Engineer: The target is a MarR family winged helix-turn-helix transcriptional regulator from Actinomycetes.
Target sequence: MSEFIATFTRAAKLMRSAADAAMIRHGVRVGQNLVLEALWERDGQTPGQIATGLGLATPTVVKMATRMETSGLLRRRPDESDGRLVRLHLTELGLSLRESVMNELAELERRATALLTVAERDQLRDGLARMAAALADSTPAAPAPAPAED
Starting binder: SAFRDMVQRMIDRLRAKLAEAKRNVRTEEDDYYVDMLEMGIDSLEEVYETGSLAPFLMYLYLFGDL

This is the structural model for those sequences.
Amino acid sequence: MSEFIATFTRAAKLMRSAADAAMIRHGVRVGQNLVLEALWERDGQTPGQIATGLGLATPTVVKMATRMETSGLLRRRPDESDGRLVRLHLTELGLSLRESVMNELAELERRATALLTVAERDQLRDGLARMAAALADSTPAAPAPAPAED
Amino acid sequence: SAFRDMVQRMIDRLRAKLAEAKRNVRTEEDDYYVDMLEMGIDSLEEVYETGSLAPFLMYLYLFGDL
């Protein structure tokens, strides 16, 4: 594995683990915060809409939503126009967590970038955005995947 | 096909881990780990059906090594 890929992967794993540790104090796990963010932006989305926006399989979002409903963060309701569709709506608890979760993530960002100058942080953000654009333009073509690891 | 065979082997590996994890559930964290394995299997089943790796790569980003 190249030094760049290894360094990126390590940083990403540490960031994700730190985000989960920071959010669990508020009853939110990594992944669930992305569902919350989607619903804070636009409440009443279907699991399929959220899955498309997050790049996840729809059953994955359904499982996260089920756990979040059990935790009191959201409620599933049938769509008024099409009873085959299920829409996810935030509860008062789910709405109330916006500030706390966003503050935790902002604090994590400050800690994670503490060794960077403002210029370095901006350059890194721009570089990551360019990488994402390049990969999004490269249609995932041939199914020649790396095997999953334990 | 060789691709589908590889994806099936990945699914089988996660199912073995899932079975072991279910036997060892003691805490809320253990129960969440079971959910993560199930989500990984769901993502790979979509890969098997569609041929697209995208949902599994996002799963790995969110939950890999958790």
All structures and binding changes discussed here are computed predictions, not measurements. The starting binder is the current lead. Would it be possible for you to tell me how binding shifts, if at all, with the Glu28→Ala/Tyr32→Leu mutant? Both positions are in the binder's helix 2.

Analyst: It is predicted to shift downward, so the starting binder remains the current lead. Before the change, binder Tyr32 lies against target Arg29 and Arg67 and hydrogen-bonds to the backbone of target Val30, while Glu28 only grazes Arg67. With both substitutions in place, the model no longer settles on a reliable placement, so no new contacts can be read. Losing an aromatic ring and a negative charge beside two arginines probably hurts, but the pair doesn't show which loss matters more.

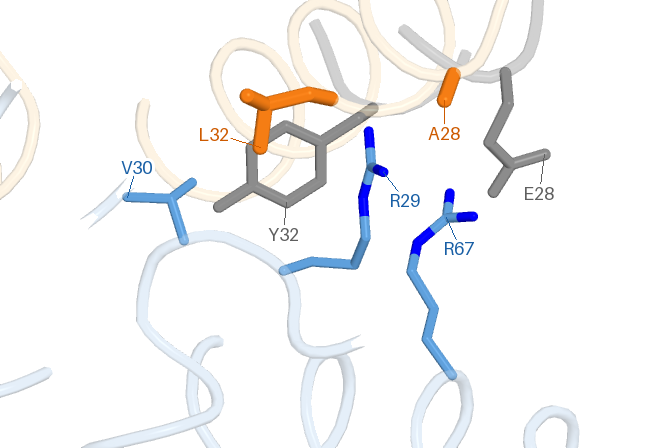
Close-up of Glu28→Ala/Tyr32→Leu near target Arg29, Val30 and Arg67, with the old side chains gray, the new ones orange and the target's residues blue. In every panel, a dashed line is a polar contact in that particular model; only those that persist from model to model count as bonds in the text.

Engineer: Next is Tyr61→Phe, in helix 3 of the binder. Assess whether this mutant is likely to gain or lose affinity for the target.

Analyst: Likely neither; predicted affinity roughly holds, and the current lead stays. Tyr61 has only a marginal contact with target Arg16, and Phe61 has the same one. The substitution removes a hydroxyl but keeps the ring, so the hydroxyl probably contributes little here.

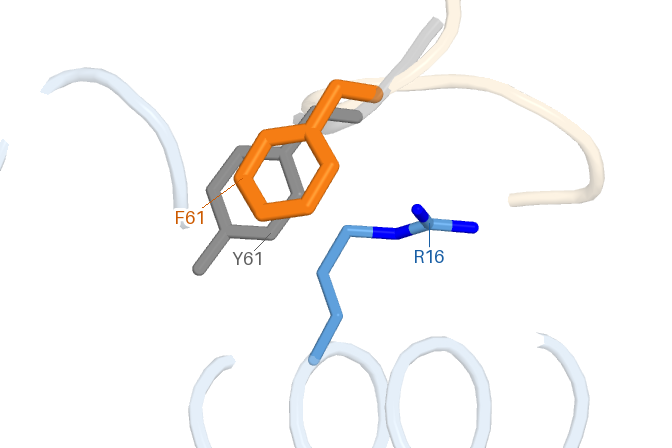
Close-up of Tyr61→Phe beside target Arg16.

Engineer: With respect to the target, is the Arg13→Met mutant predicted to be an improvement on the current lead? Residue 13 is in the binder's helix 1.

Analyst: No, it is predicted to be roughly equal, and the lead is unchanged. Neither Arg13 nor Met13 holds a steady contact with the target. That probably explains why even swapping a charged side chain for a nonpolar one makes so little difference.

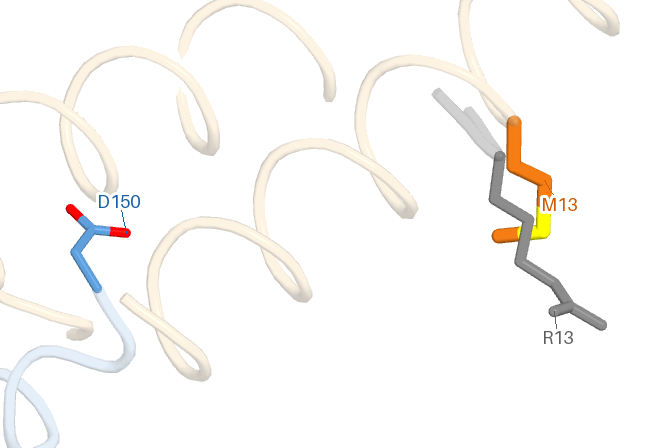
Close-up of Arg13→Met, with target Asp150 drawn.

Engineer: What happens to affinity for the target when Ser43→Asp/Pro55→Ala is introduced? Residue 43 is in helix 2 and residue 55 in helix 3.

Analyst: Affinity is predicted to rise by a large margin, and this mutant becomes the current lead. Ser43 only brushes target Ala57 and Thr60. Asp43 sits against Leu56 and Ala57, and hydrogen-bonds to both Thr60 and the backbone of Ala57. Meanwhile, residue 55 trades its contact with Ala57 for a slight one with Gly55. The binder also shifts its pose: Met39 gains a backbone hydrogen bond to Thr60 and contact with Met64, and Leu53 reaches Leu135. Asp43's new hydrogen bonds are a likely source of the gain, though this pair alone can't separate the two substitutions.

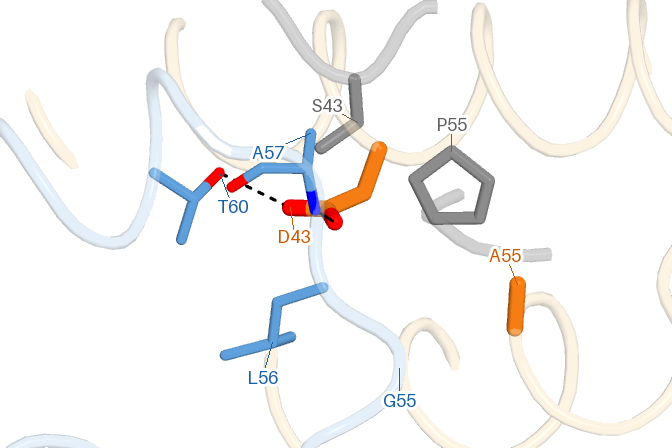
Close-up of Ser43→Asp/Pro55→Ala near target Gly55, Leu56, Ala57 and Thr60.

Engineer: Working from that new lead, would you expect Tyr32→Gln/Leu60→Met to destabilise the binder–target complex? Position 32 is in helix 2 and position 60 in helix 3.

Analyst: Yes, the complex is predicted to be destabilised, so the lead stays. Tyr32 rests on target Arg29 and Arg67, whereas Gln32 makes only faint contact with them. Met60 does better than Leu60 locally, settling against Thr9, but that doesn't rescue the mutant. Gln lacks the aromatic ring that covers the two arginines, which may be the main cost, although the substitutions weren't separated.

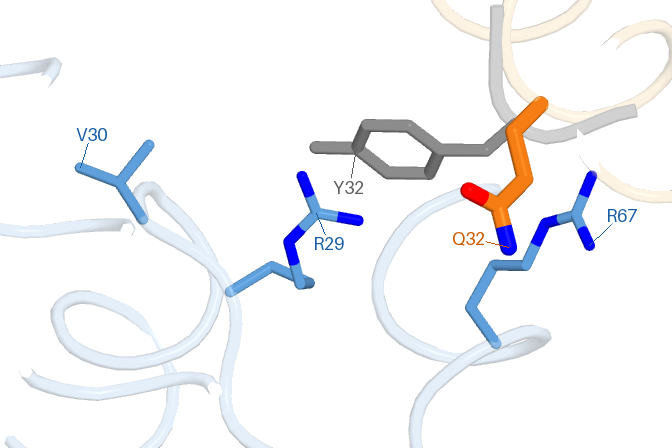
Close-up of Tyr32→Gln near target Arg29, Val30 and Arg67.

Engineer: Does Asp43→Ser, which restores the original residue in helix 2 while keeping Ala55, make this binder stickier to the target?

Analyst: No, it is predicted to be much less sticky, and the lead keeps Asp43. Ser43 loses the hydrogen bonds to Thr60 and the Ala57 backbone, leaving slight contact with Leu56 and Thr60. Elsewhere, Glu28 loses its salt bridge with Arg67, while Leu57 gains contact with Phe8. Because this is a single substitution, it points to Asp43 itself as important, probably through its hydrogen bonding.

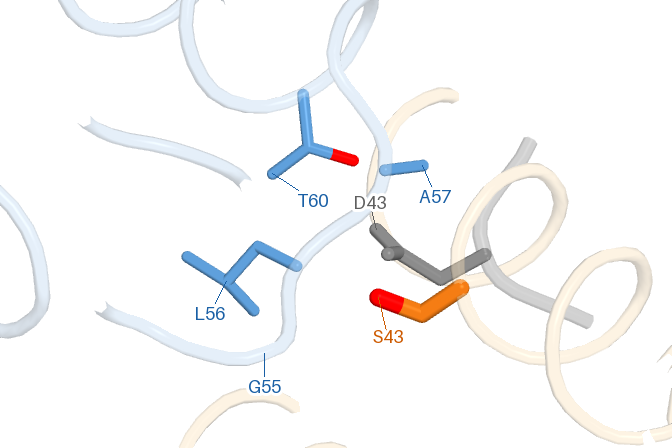
Close-up of Asp43→Ser near target Gly55, Leu56, Ala57 and Thr60.

Engineer: How does binding shift, if at all, with the Asp35→Asn mutant? This is also in helix 2.

Analyst: It is predicted to shift downward, and the lead is retained. Asp35 sits against target Lys63 and forms a salt bridge with Arg67; Asn35 only skims both. Glu38 also loses its salt bridge with Lys63, though Asp42 picks one up. Asn is close to Asp in size but carries no charge, so the negative charge is probably what this basic patch favors.

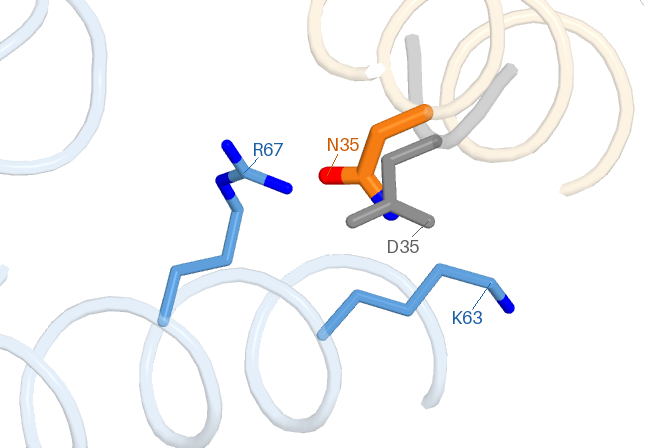
Close-up of Asp35→Asn beside target Lys63 and Arg67.

Engineer: Assess whether Glu46→Phe/Leu60→Lys is likely to gain or lose affinity. Residue 46 is in helix 2 and residue 60 in helix 3.

Analyst: Likely to gain affinity, according to the prediction, and this mutant becomes the current lead. Glu46 touches target Ala57, while Phe46 covers both Leu56 and Ala57. Lys60 gives up the slight contact Leu60 had with Thr9 and finds no steady replacement. Phe46's nonpolar ring probably suits Leu56 and Ala57 better than a charged side chain does, but the two substitutions weren't tested apart.

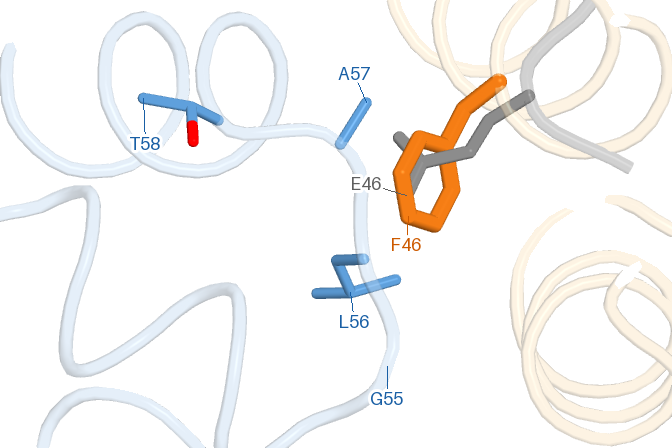
Close-up of Glu46→Phe near target Gly55, Leu56, Ala57 and Thr58.

Engineer: Is the Met58→Tyr/Tyr61→Leu mutant, with both changes in helix 3, predicted to be an improvement on the current lead?

Analyst: No, it is predicted to be a large step backward, and the lead stands. In the lead, Met58 sits against target Leu56, and Tyr61 lies against Arg16 and Val30. The mutant has no dependable predicted placement, so its contacts can't be compared. Either the bulkier residue at 58 or the lost ring at 61 could be responsible.

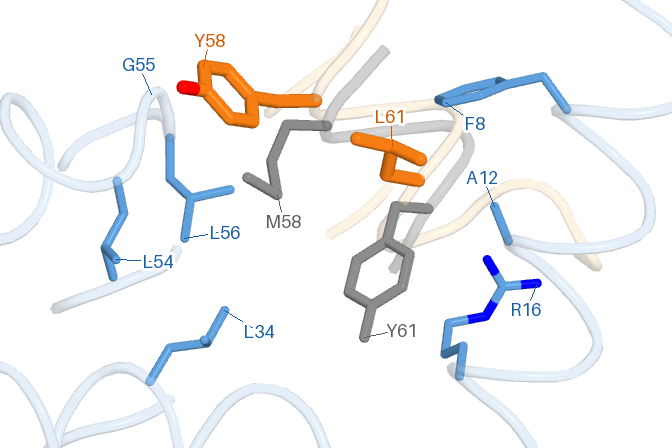
Close-up of Met58→Tyr/Tyr61→Leu, with target residues including Arg16, Leu34 and Leu56.

Engineer: What happens to affinity when Leu53→Ile is introduced near the start of helix 3?

Analyst: Affinity is predicted to hold about steady, so the lead doesn't change. Leu53 rests against target Leu135, and Ile53 keeps only a light touch there. The two side chains are similar in size and both nonpolar, which probably makes the exchange tolerable.

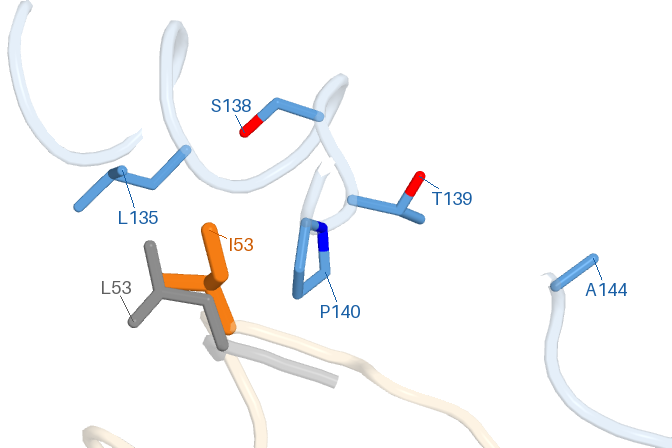
Close-up of Leu53→Ile near target Leu135, Ser138, Thr139, Pro140 and Ala144.

Engineer: Would you expect Met39→Leu, in helix 2, to destabilise the complex?

Analyst: Yes, it is predicted to be strongly destabilised, and Met39 stays in the lead. Met39 contacts target Thr60, Lys63 and Met64, and its backbone hydrogen-bonds to Thr60. With Leu39, the model gives no trustworthy placement. Both residues are nonpolar, so the contacts don't explain why such a modest substitution costs so much.

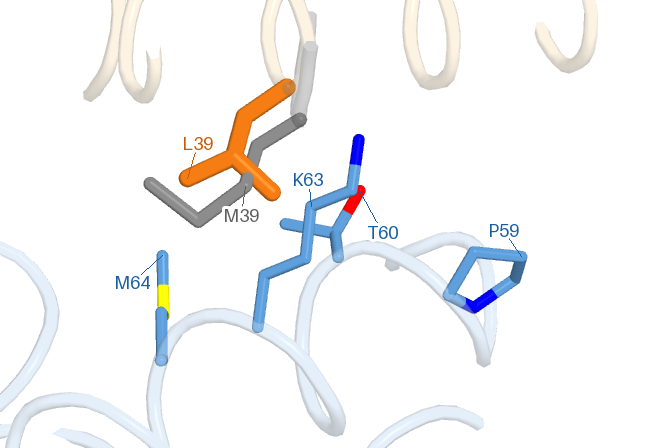
Close-up of Met39→Leu near target Pro59, Thr60, Lys63 and Met64.

Engineer: Does Asp43→Asn/Leu53→Phe, spanning helices 2 and 3, make the binder stickier?

Analyst: No, it is predicted to be far less sticky, and the lead remains. Asn43 keeps the hydrogen bonds to target Thr60 and the Ala57 backbone but loses contact with Leu56. Phe53 leaves Leu135 for Ser138, while Leu57 moves onto Leu135. Losing Asp43's charge or fitting a larger side chain at 53 may be to blame; the pair doesn't say which.

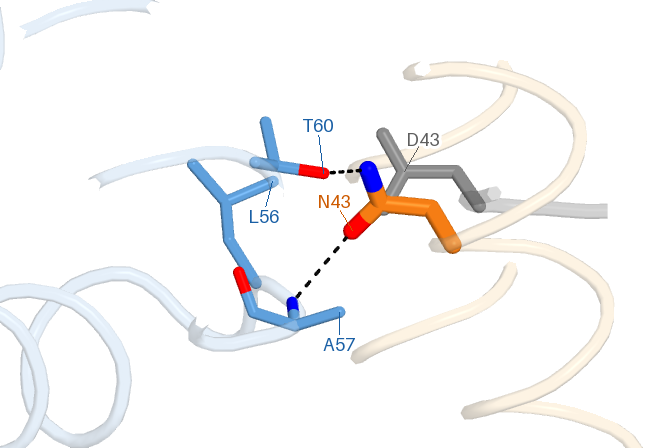
Close-up of Asp43→Asn near target Leu56, Ala57 and Thr60.

Engineer: How does binding shift with the Thr50→Trp mutant, at the end of helix 2?

Analyst: It is predicted to shift sharply downward, leaving the lead as it was. Thr50 makes slight contact with target Pro140, and Trp50 makes a fuller one. The added contact would suggest a benefit, so the listed contacts don't explain the loss.

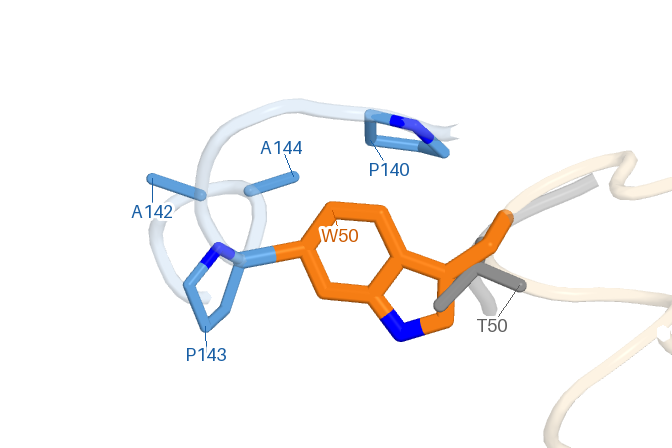
Close-up of Thr50→Trp near target Pro140, Ala142, Pro143 and Ala144.

Engineer: Is Glu38→Ile/Tyr61→Lys likely to gain or lose affinity? The first is in helix 2, the second in helix 3.

Analyst: Likely to lose a great deal of affinity, by the prediction, so the lead is kept. Ile38 still touches target Lys63 but can't keep Glu38's salt bridge with it. Lys61 gives up Tyr61's contact with Arg16 and Val30 for faint ones with Arg16 and Leu34. The pose shifts too, and Leu62 and Phe63 lose contacts with Val30 and Thr60. One substitution removes a favorable charge and the other puts a positive charge near Arg16, so both may contribute.

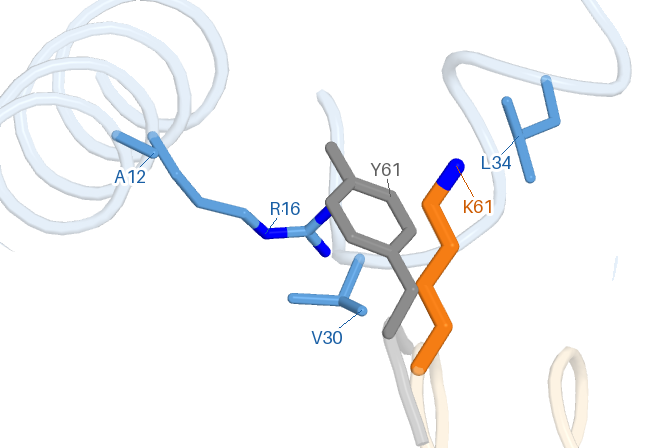
Close-up of Tyr61→Lys near target Ala12, Arg16, Val30 and Leu34.

Engineer: Is Arg9→His/Leu57→Lys, in helices 1 and 3, predicted to be an improvement on the current lead?

Analyst: No, it is predicted to be a step backward, and the lead is unchanged. Residue 9 has no steady target contact before or after. Leu57 lightly touches target Leu135, and Lys57 loses that touch. The pose shifts, costing Tyr61 and Leu62 their contacts with Val30. A charged lysine is probably a poor match for nonpolar Leu135, but the effect of Arg9→His wasn't isolated.

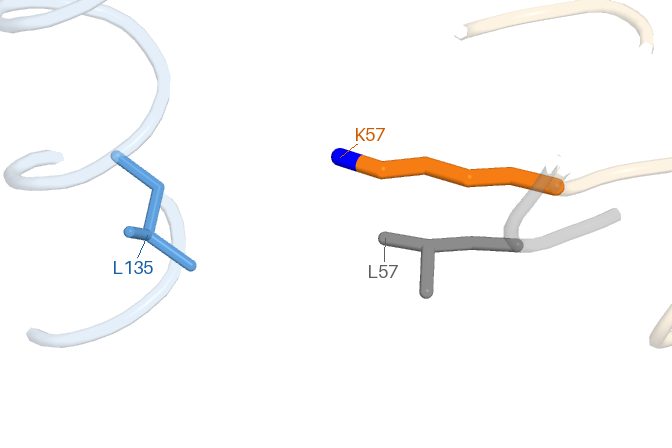
Close-up of Leu57→Lys beside target Leu135.

Engineer: What happens to affinity when Asp42→Tyr is introduced in helix 2?

Analyst: Affinity is predicted to rise, and this mutant becomes the current lead. Asp42 sits against target Pro59, while Tyr42 covers both Pro59 and Lys63. Asp43 also regains contact with Ala57, although Phe63 loses Thr60. The larger aromatic side chain probably offers more surface to Pro59 and Lys63 than Asp does.

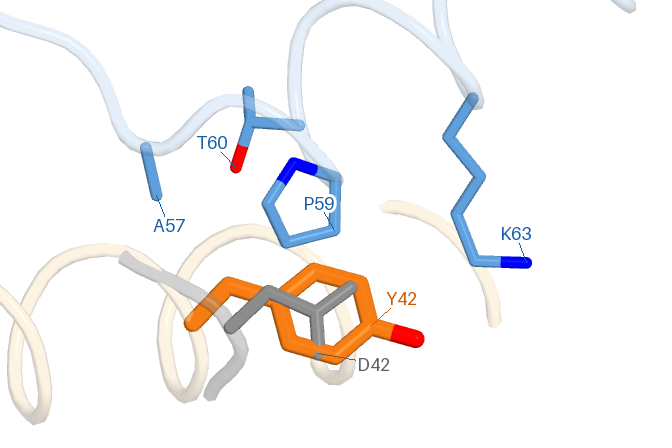
Close-up of Asp42→Tyr near target Ala57, Pro59, Thr60 and Lys63.

Engineer: Which design finishes as the overall best, and what does it carry?

Analyst: The Asp42→Tyr mutant does. Relative to the starting binder it carries Asp42→Tyr, Ser43→Asp, Glu46→Phe, Pro55→Ala and Leu60→Lys, and it is predicted to bind far better.
Final binder: SAFRDMVQRMIDRLRAKLAEAKRNVRTEEDDYYVDMLEMGIYDLEFVYETGSLAAFLMYKYLFGDL

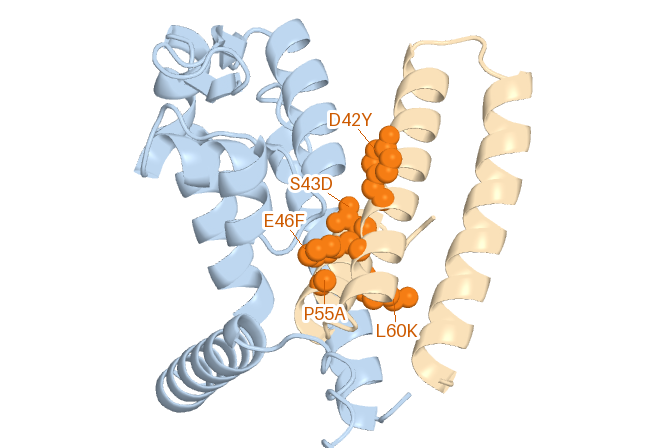
The whole final complex, with the target pale blue, the binder pale orange and the side chains that differ from the start shown as orange spheres.

Engineer: What does this target want from a binder?

Analyst: The predictions favor a helix 2 that carries most of the interface. Toward target Lys63 and Arg67, they favor acids: Asp35, where losing the charge alone is costly, and Glu38, whose replacement was tried only alongside another change. Tyr32 suits Arg29 and Arg67, and both mutants lacking its ring fare worse, though each had a second substitution.

Around target Leu56 to Thr60, position 43 wants Asp: Ser alone is much worse, and Asn loses in a pair. Tyr42 is favored over Asp by a single substitution. Phe46 looks well suited to Leu56 and Ala57, but arrived with Lys60. Met39 is best left alone.

In helix 3, nonpolar side chains fit near Leu56 and Leu135. Position 53 tolerates Leu or Ile, while Phe appears only in a losing pair. Position 61 seems to want an aromatic ring: Phe matches Tyr in the starting binder, while Leu and Lys appear only in losing pairs.

What to avoid is Trp50, despite its extra contact, and probably lysine at 57 or 61. Arg13, away from the interface, appears free to vary, at least to Met.